Side-chain preferences of a nanobody modelled against glutaredoxin 2

The surface that the nanobody covered on glutaredoxin 2 from Gammaproteobacteria centred on a β-strand and the loop after it, which presented a histidine, a phenylalanine and an aspartate. A second loop contributed a lysine, and helices bordered the site. All structures and effects on binding described here were computed, not measured.

The target sequence was: MKPAVTLYHRDGCHLCERMLHELCSLRDELGFEIREVDIDEDPALRQRFHAKIPVLAVGEEILCCHFLDERGLRLELAGD

The starting nanobody was: EVQLLESGGGEVQPGGSLRLSCAASGFTISTFYMSWYRQAPGKQREWVSTIQVSGSTAYAESVKGRFTISRDNAKNTLYLQMSSLRAEDTAVYYCAAFRASGYNDDGGDYWGQGTLVTVKP

Predicted starting complex, target first:
Amino acid sequence: MKPAVTLYHRDGCHLCERMLHELCSLRDELGFEIREVDIDEDPALRQRFHAKIPVLAVGEEILCCHFLDERGLRLELAGD
Amino acid sequence: EVQLLESGGGEVQPGGSLRLSCAASGFTISTFYMSWYRQAPGKQREWVSTIQVSGSTAYAESVKGRFTISRDNAKNTLYLQMSSLRAEDTAVYYCAAFRASGYNDDGGDYWGQGTLVTVKP
């Protein structure tokens, strides 16, 4: 079963597009699924994340904001 | 109690330099994603730079090569070194802290009150 990473994003967000592009380039190597969540479709998500998108989460933990922390992602996915 | 206190703002000529500081109390910055934002009059607040818990840094394209984010964990202080300043850099600069890890809470985000940087045209 592949682990899932969640990308919280919004339309017109250049940093979000960059992070998604980088995630796609790592997906086959690291073996994860990408779930995209548009924060503008949920007022609670907009309130939580509007100032810090893109946000990458693994499960319920935020892994990084604004730009991909590739080392952190590799460590999180390699965890026991 | 949590506090972020920015300082170092001021008036500068185009091409000049300033160093902003953000002293944190009530929490340890090394466990947070620390960021600088800025807001020019009549504009939306925009992201400037972030330093990840890991120490990795990134910058908005408009400031890349001119601004450097850093932190001193022993002093619990975040910095923004600004150089080659331009009139469009005039804004109130805000320090922000976003919880890096943690259980499913509301994020525990903290913001400073801001420090004004004015670059004369």

Residues were numbered sequentially along each chain, not by an antibody scheme. In the starting model, binder Y33 in CDR1 lay across target I62, L63 and C64. Binder Y37, W47, T50 and F98 surrounded target H66, CDR2 gathered around target F67, and CDR3 reached target K52. Each step made one swap in the binder, starting from the best design so far, and a swap was carried forward only if it ranked above that design.

The first step, A58R in CDR2, ranked lower than the start. The alanine had rested against the ring of target F67, whereas the arginine variant could not be placed reliably on the target. A long, charged side chain may have been hard to accommodate where a methyl group had sat.

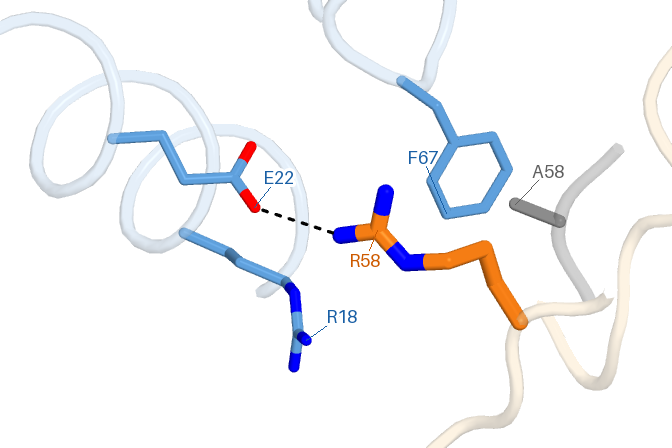
A58R is shown with the old side chain in gray, the new one in orange, and target R18, E22 and F67 in blue. Dashes in these pictures mark polar contacts in a single prediction; only those that persist from model to model count as bonds in the text.

S54D, also in CDR2, underperformed in silico. The serine had formed a hydrogen bond to target D69, and its backbone another to target R71. No dependable arrangement emerged with aspartate, plausibly because it brought a negative charge up to the carboxylate of target D69.

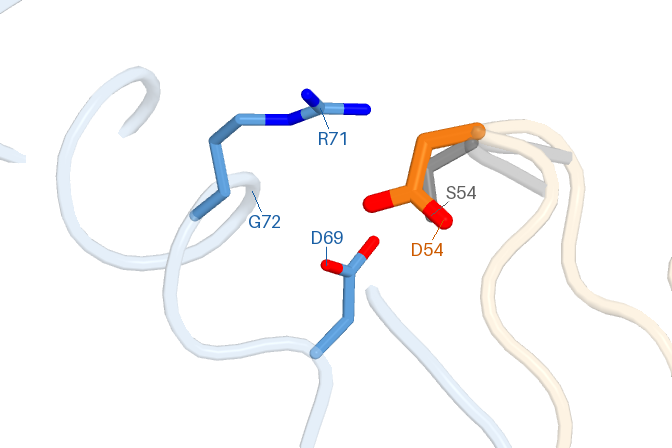
S54D is shown near target D69, R71 and G72, with the variant laid onto the earlier design's pose.

In CDR3, D109I was expected to hurt binding. The aspartate had made a salt bridge with target K52, and with isoleucine the position of the nanobody became uncertain. A hydrocarbon side chain offers nothing to the charged tip of a lysine, so loss of the ion pair was the likely cause.

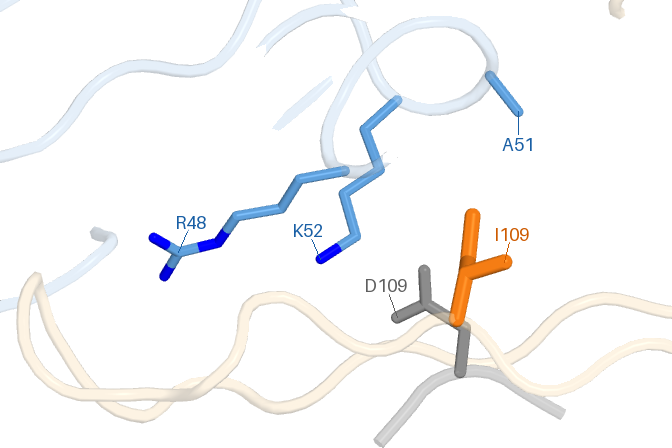
D109I is shown with target R48, A51 and K52.

The CDR3 swap A100H left the ranking essentially unchanged and was not kept. Alanine had only grazed target I62, and histidine did little more against target E61 and I62. The larger side chain apparently found nothing substantial to engage.

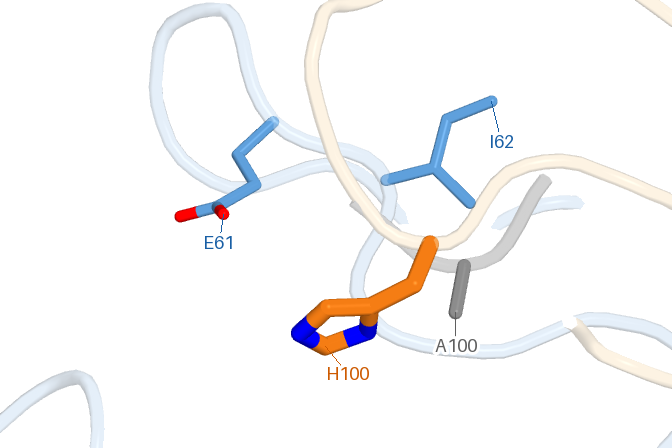
A100H is shown beside target E61 and I62.

S35H, in CDR1, ranked worse. The serine had been in marginal contact with target H66, and the histidine variant gave no trustworthy model of the complex. Since several binder side chains already enclosed target H66, another ring may have overcrowded the site.

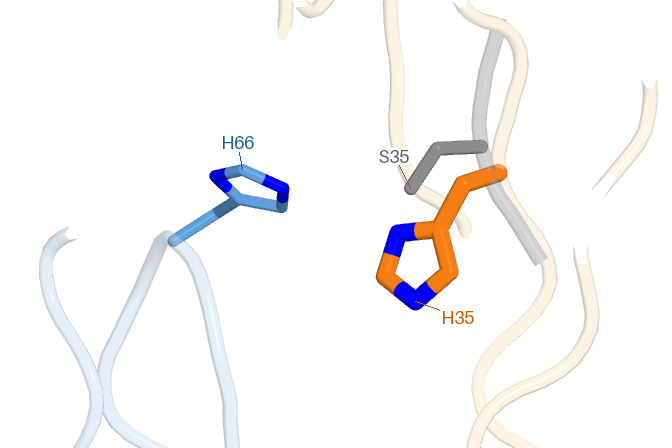
S35H is shown with target H66.

The next step, T50Y in CDR2, underperformed the starting design in silico. Threonine had served two purposes, hydrogen bonding to target H66 while fitting against both H66 and F67. The tyrosine variant had no well-defined placement, which suggested that its ring was too large for this central position.

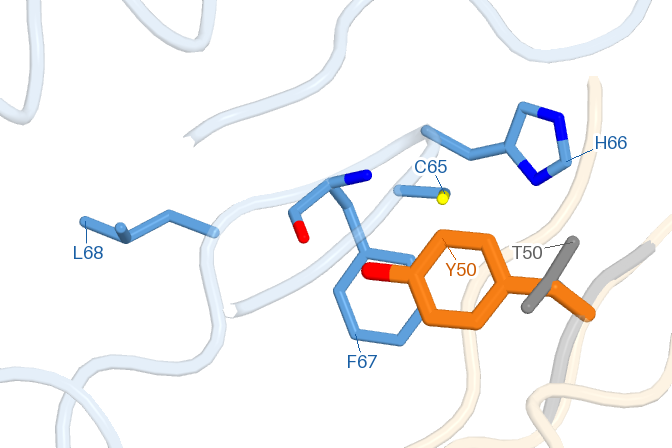
T50Y is shown with target C65, H66, F67 and L68, the variant superposed on the earlier design's pose.

A58L returned to a CDR2 position already sampled and ranked lower. Leucine might in principle have extended the contact that alanine made with target F67, but the complex could not be modelled with confidence. Because a charged and a nonpolar replacement had both fared poorly, size seemed a better explanation than charge.

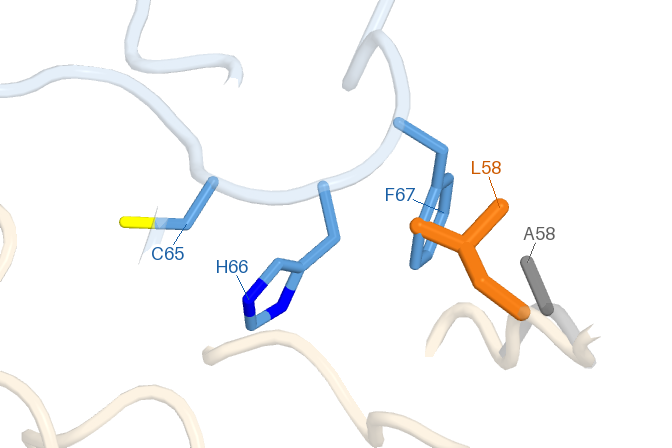
A58L is shown with target C65, H66 and F67, the variant laid onto the earlier design's pose.

Nearby in CDR2, S56V was expected to hurt. The serine had lain against target F67, and the valine variant settled into no reliable orientation. Although valine is a reasonable partner for an aromatic ring, its branched shape or its lack of a hydroxyl may have been unsuitable so close to target D69.

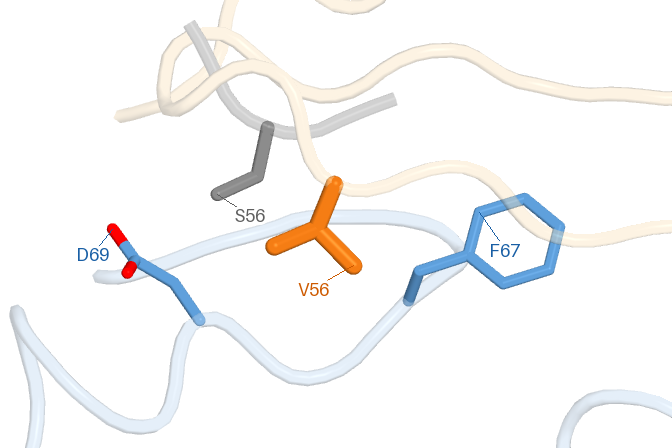
S56V is shown beside target F67 and D69.

With N104R in CDR3, the design ranked about level with the start, which remained the best design so far. Asparagine had brushed target R48 and E60, while arginine held no persistent contact. There had evidently been little to lose, and the added charge found no partner.

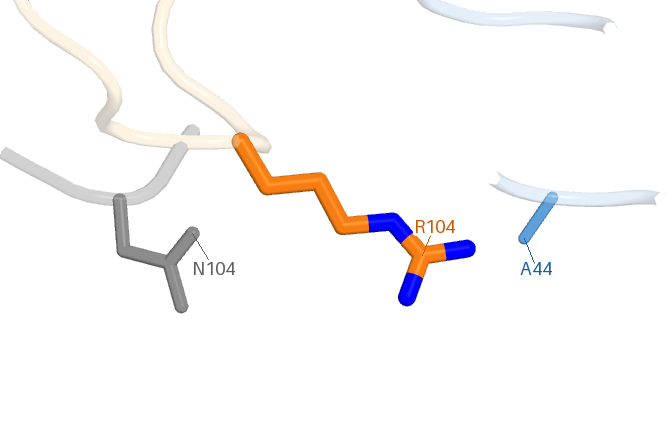
N104R is shown with target A44, the old binder laid onto the new pose.

S54T, in CDR2, ranked higher and became the best design so far. Threonine kept the hydrogen bond to target D69 and also fitted closely against that residue, although the backbone bond to target R71 was no longer seen. Elsewhere, binder S56 gained a hydrogen bond to target D69, and binder Y103 gained a backbone hydrogen bond to target R48 and a contact with target E61. The extra methyl group probably improved the local fit while preserving the hydroxyl that suited the target's carboxylate.

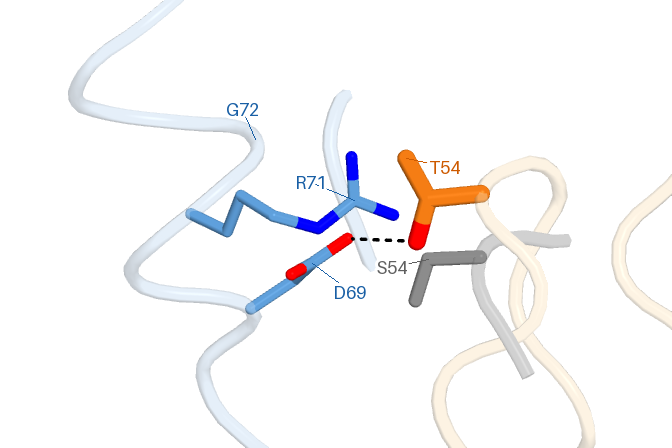
S54T is shown with target D69, R71 and G72.

Made on the design carrying S54T, the CDR2 swap S56D ranked far worse. Serine by now both touched target F67 and hydrogen bonded to target D69, and with aspartate no credible complex was obtained. Replacing a hydrogen-bond donor with a like charge probably repelled target D69. Taken with the valine result, this pointed to a small, neutral, polar side chain at binder position 56.

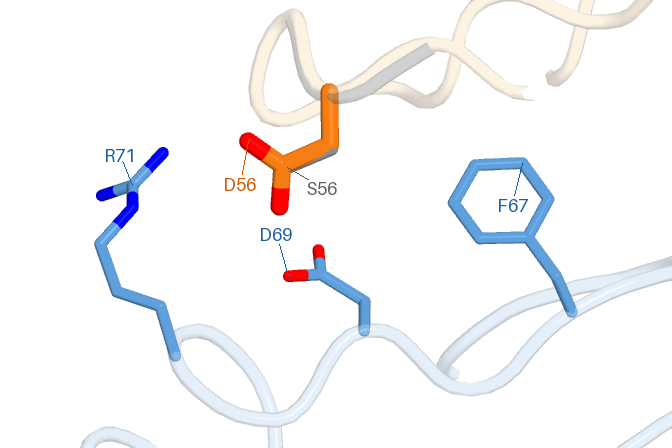
S56D is shown with target F67, D69 and R71, the variant superposed on the earlier design's pose.

R99V, in CDR3, underperformed in silico. Its own contacts explained little, since arginine had only skimmed target I62 and valine was similarly loose against target K52 and I62. However, binder A100 lost its backbone hydrogen bond with target I62, and binder Y103 lost contact with target F49 and E61. The arginine may therefore have mattered indirectly, by supporting the shape of the loop.

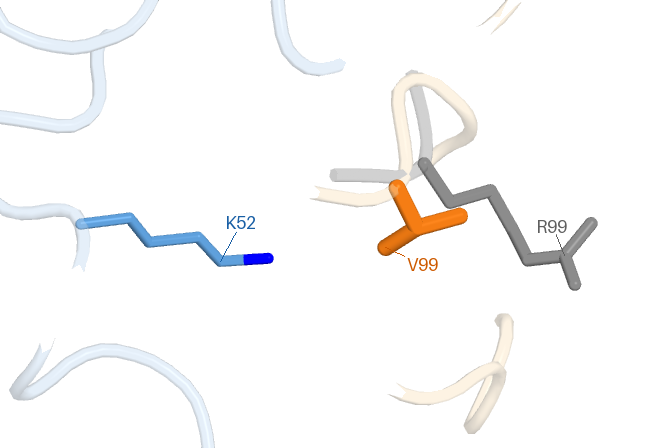
R99V is shown with target K52.

Further along CDR3, Y103Q made no appreciable difference to the ranking and was not carried forward. Tyrosine had hydrogen bonded to target Y8 and spread over target Y8, F49, A57, E60, E61 and I62. Glutamine retained the bond to target Y8 and the backbone bond to target R48, leaned against that arginine, and paired its backbone with that of target E60. These new contacts may have offset the loss of the broad aromatic surface.

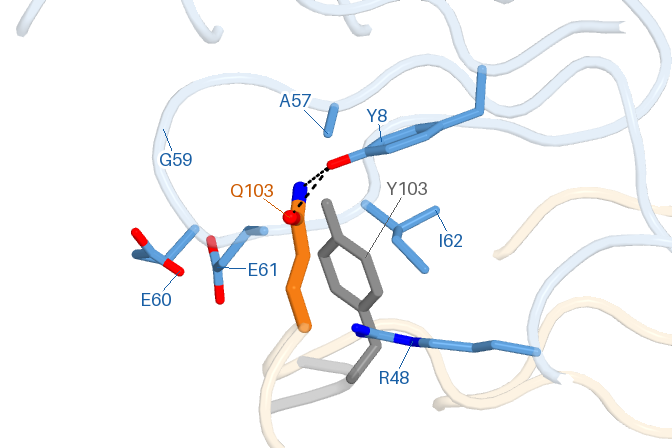
Y103Q is shown among target Y8, R48, A57, G59, E60, E61 and I62.

S101Y, in the same loop, ranked on a par with the best design so far, and serine was retained. Both residues made only glancing contact with target E60 and E61. As at binder position 100, a larger side chain did not yield a closer fit.

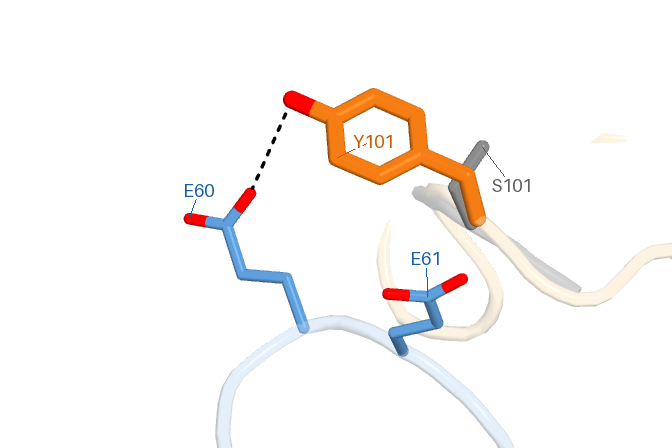
S101Y is shown beside target E60 and E61.

The CDR3 swap D109Y ranked far lower. Aspartate had lain against target K52 and formed a salt bridge with it, whereas the tyrosine variant could not be positioned with any certainty. Neither an aliphatic nor an aromatic residue had substituted for it, which supported the inference that the negative charge mattered here.

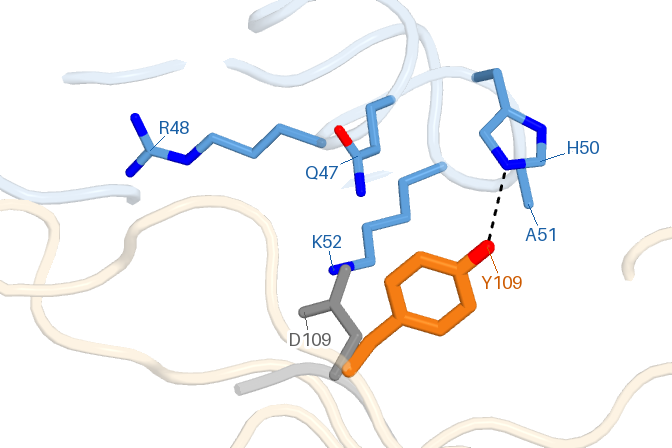
D109Y is shown with target Q47, R48, H50, A51 and K52.

In CDR1, Y33F outperformed the best design so far by a wide margin in silico and was carried forward alongside S54T. Tyrosine had covered target I62, L63, C64 and C65, with hydrogen bonds to the backbone of I62 and L63. Phenylalanine covered the same stretch without those bonds. Binder Y37 also lost its close packing with target H66, and binder W111 its contact with target A51, so the contacts alone did not explain the gain. One possibility was that burying the hydroxyl had cost more in lost hydration than its hydrogen bonds repaid.

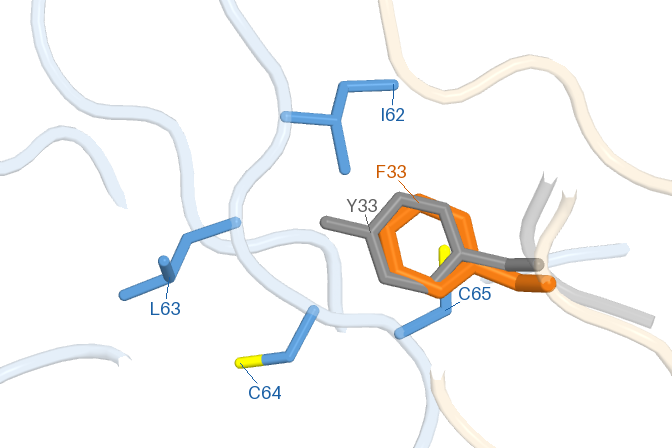
Y33F is shown against target I62, L63, C64 and C65.

At the same position, F33T ranked worse than the Y33F+S54T design. Where phenylalanine had spanned the target strand from I62 to C65, threonine scarcely reached C65. The residues tried here together suggested that the strand favored a broad nonpolar ring, which threonine was too short to replace.

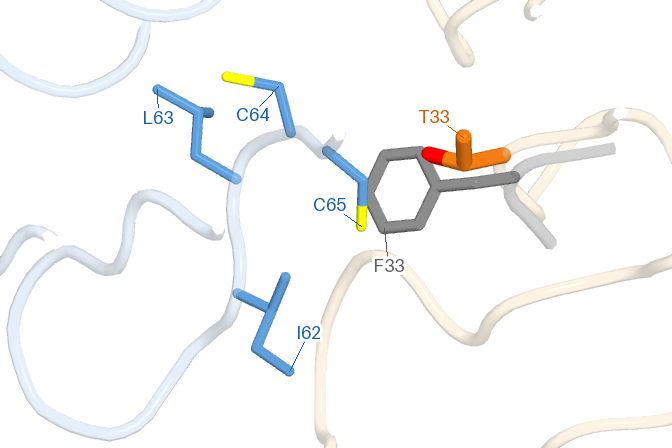
F33T is shown against target I62, L63, C64 and C65.

T54D, in CDR2, was expected to hurt binding severely. Threonine's hydrogen bond and close fit with target D69 gave way to two neighboring negative charges, and binder S56 lost its own bond to that residue. The new aspartate did form a salt bridge with target R71, but this apparently could not compensate. The result agreed with the repulsion inferred for S54D and showed why every charge near a position has to be considered.

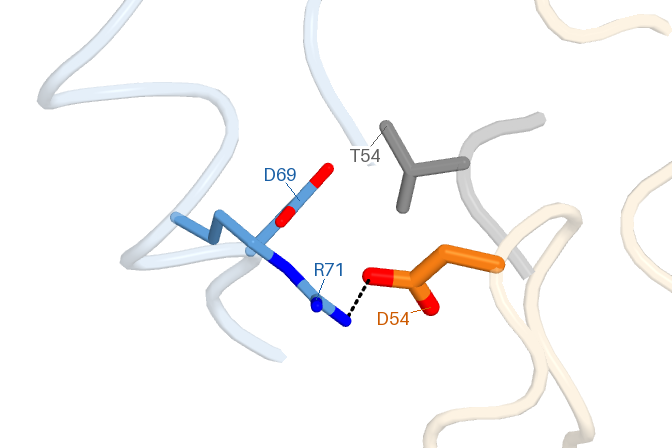
T54D is shown with target D69 and R71.

G102I, in CDR3, ranked better and was kept. Glycine had made only faint contact with target E60, whereas isoleucine nestled against target Y8, F49 and E60 and formed a backbone-to-backbone hydrogen bond with E60. Its neighbors adjusted as well. Binder Y103 gained a hydrogen bond to target E60 but lost its backbone bond to target R48 and its contact with target E61, while binder N104 came to rest on target R48. The benefit plausibly came from placing a nonpolar side chain against the target's aromatic rings, although the rearranged loop may have contributed.

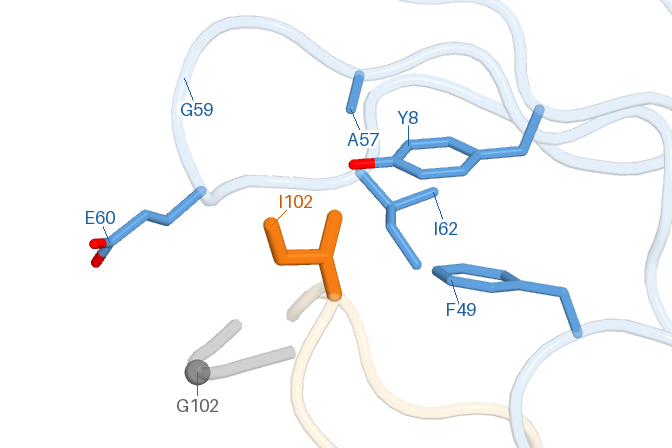
G102I is shown with target Y8, F49, A57, G59, E60 and I62, the old binder laid onto the new pose.

The best design overall was Y33F+S54T+G102I. It ranked far higher than the start, and its interface was predicted with confidence.

Its sequence was: EVQLLESGGGEVQPGGSLRLSCAASGFTISTFFMSWYRQAPGKQREWVSTIQVTGSTAYAESVKGRFTISRDNAKNTLYLQMSSLRAEDTAVYYCAAFRASIYNDDGGDYWGQGTLVTVKP

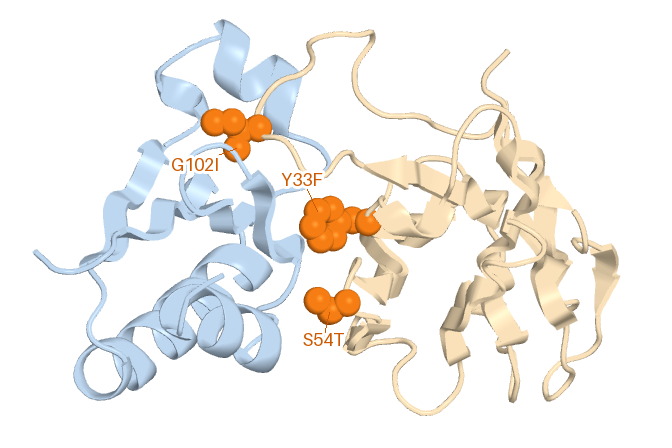
The whole final complex is shown with the target in pale blue, the binder in pale orange and the side chains that differ from the start as orange spheres.

Taken together, the predictions favored a binder that enclosed target H66 and F67 and brought nonpolar side chains to the adjoining surface. Binder Y37, W47, T50 and F98 held target H66, and binder Q52 hydrogen bonded to the backbone of target C65 and F67, although of these only T50 was varied. The preferred binder residues were phenylalanine at 33 over the target strand, isoleucine at 102 against target Y8 and F49, and alanine at 58 beside target F67. Target D69 was best served by small hydroxyl-bearing residues, threonine at binder position 54 and serine at 56, and target K52 by aspartate at 109.

The swaps tried at binder positions 100, 101, 103 and 104 were tolerated without benefit. The predictions disfavored added bulk at binder positions 35, 50 and 58, valine at 56 or in place of the arginine at 99, and loss of the ring at 33. The largest predicted penalties came from placing a negative charge at 54 or 56, next to target D69, and from exchanging the acidic partner of target K52 for tyrosine.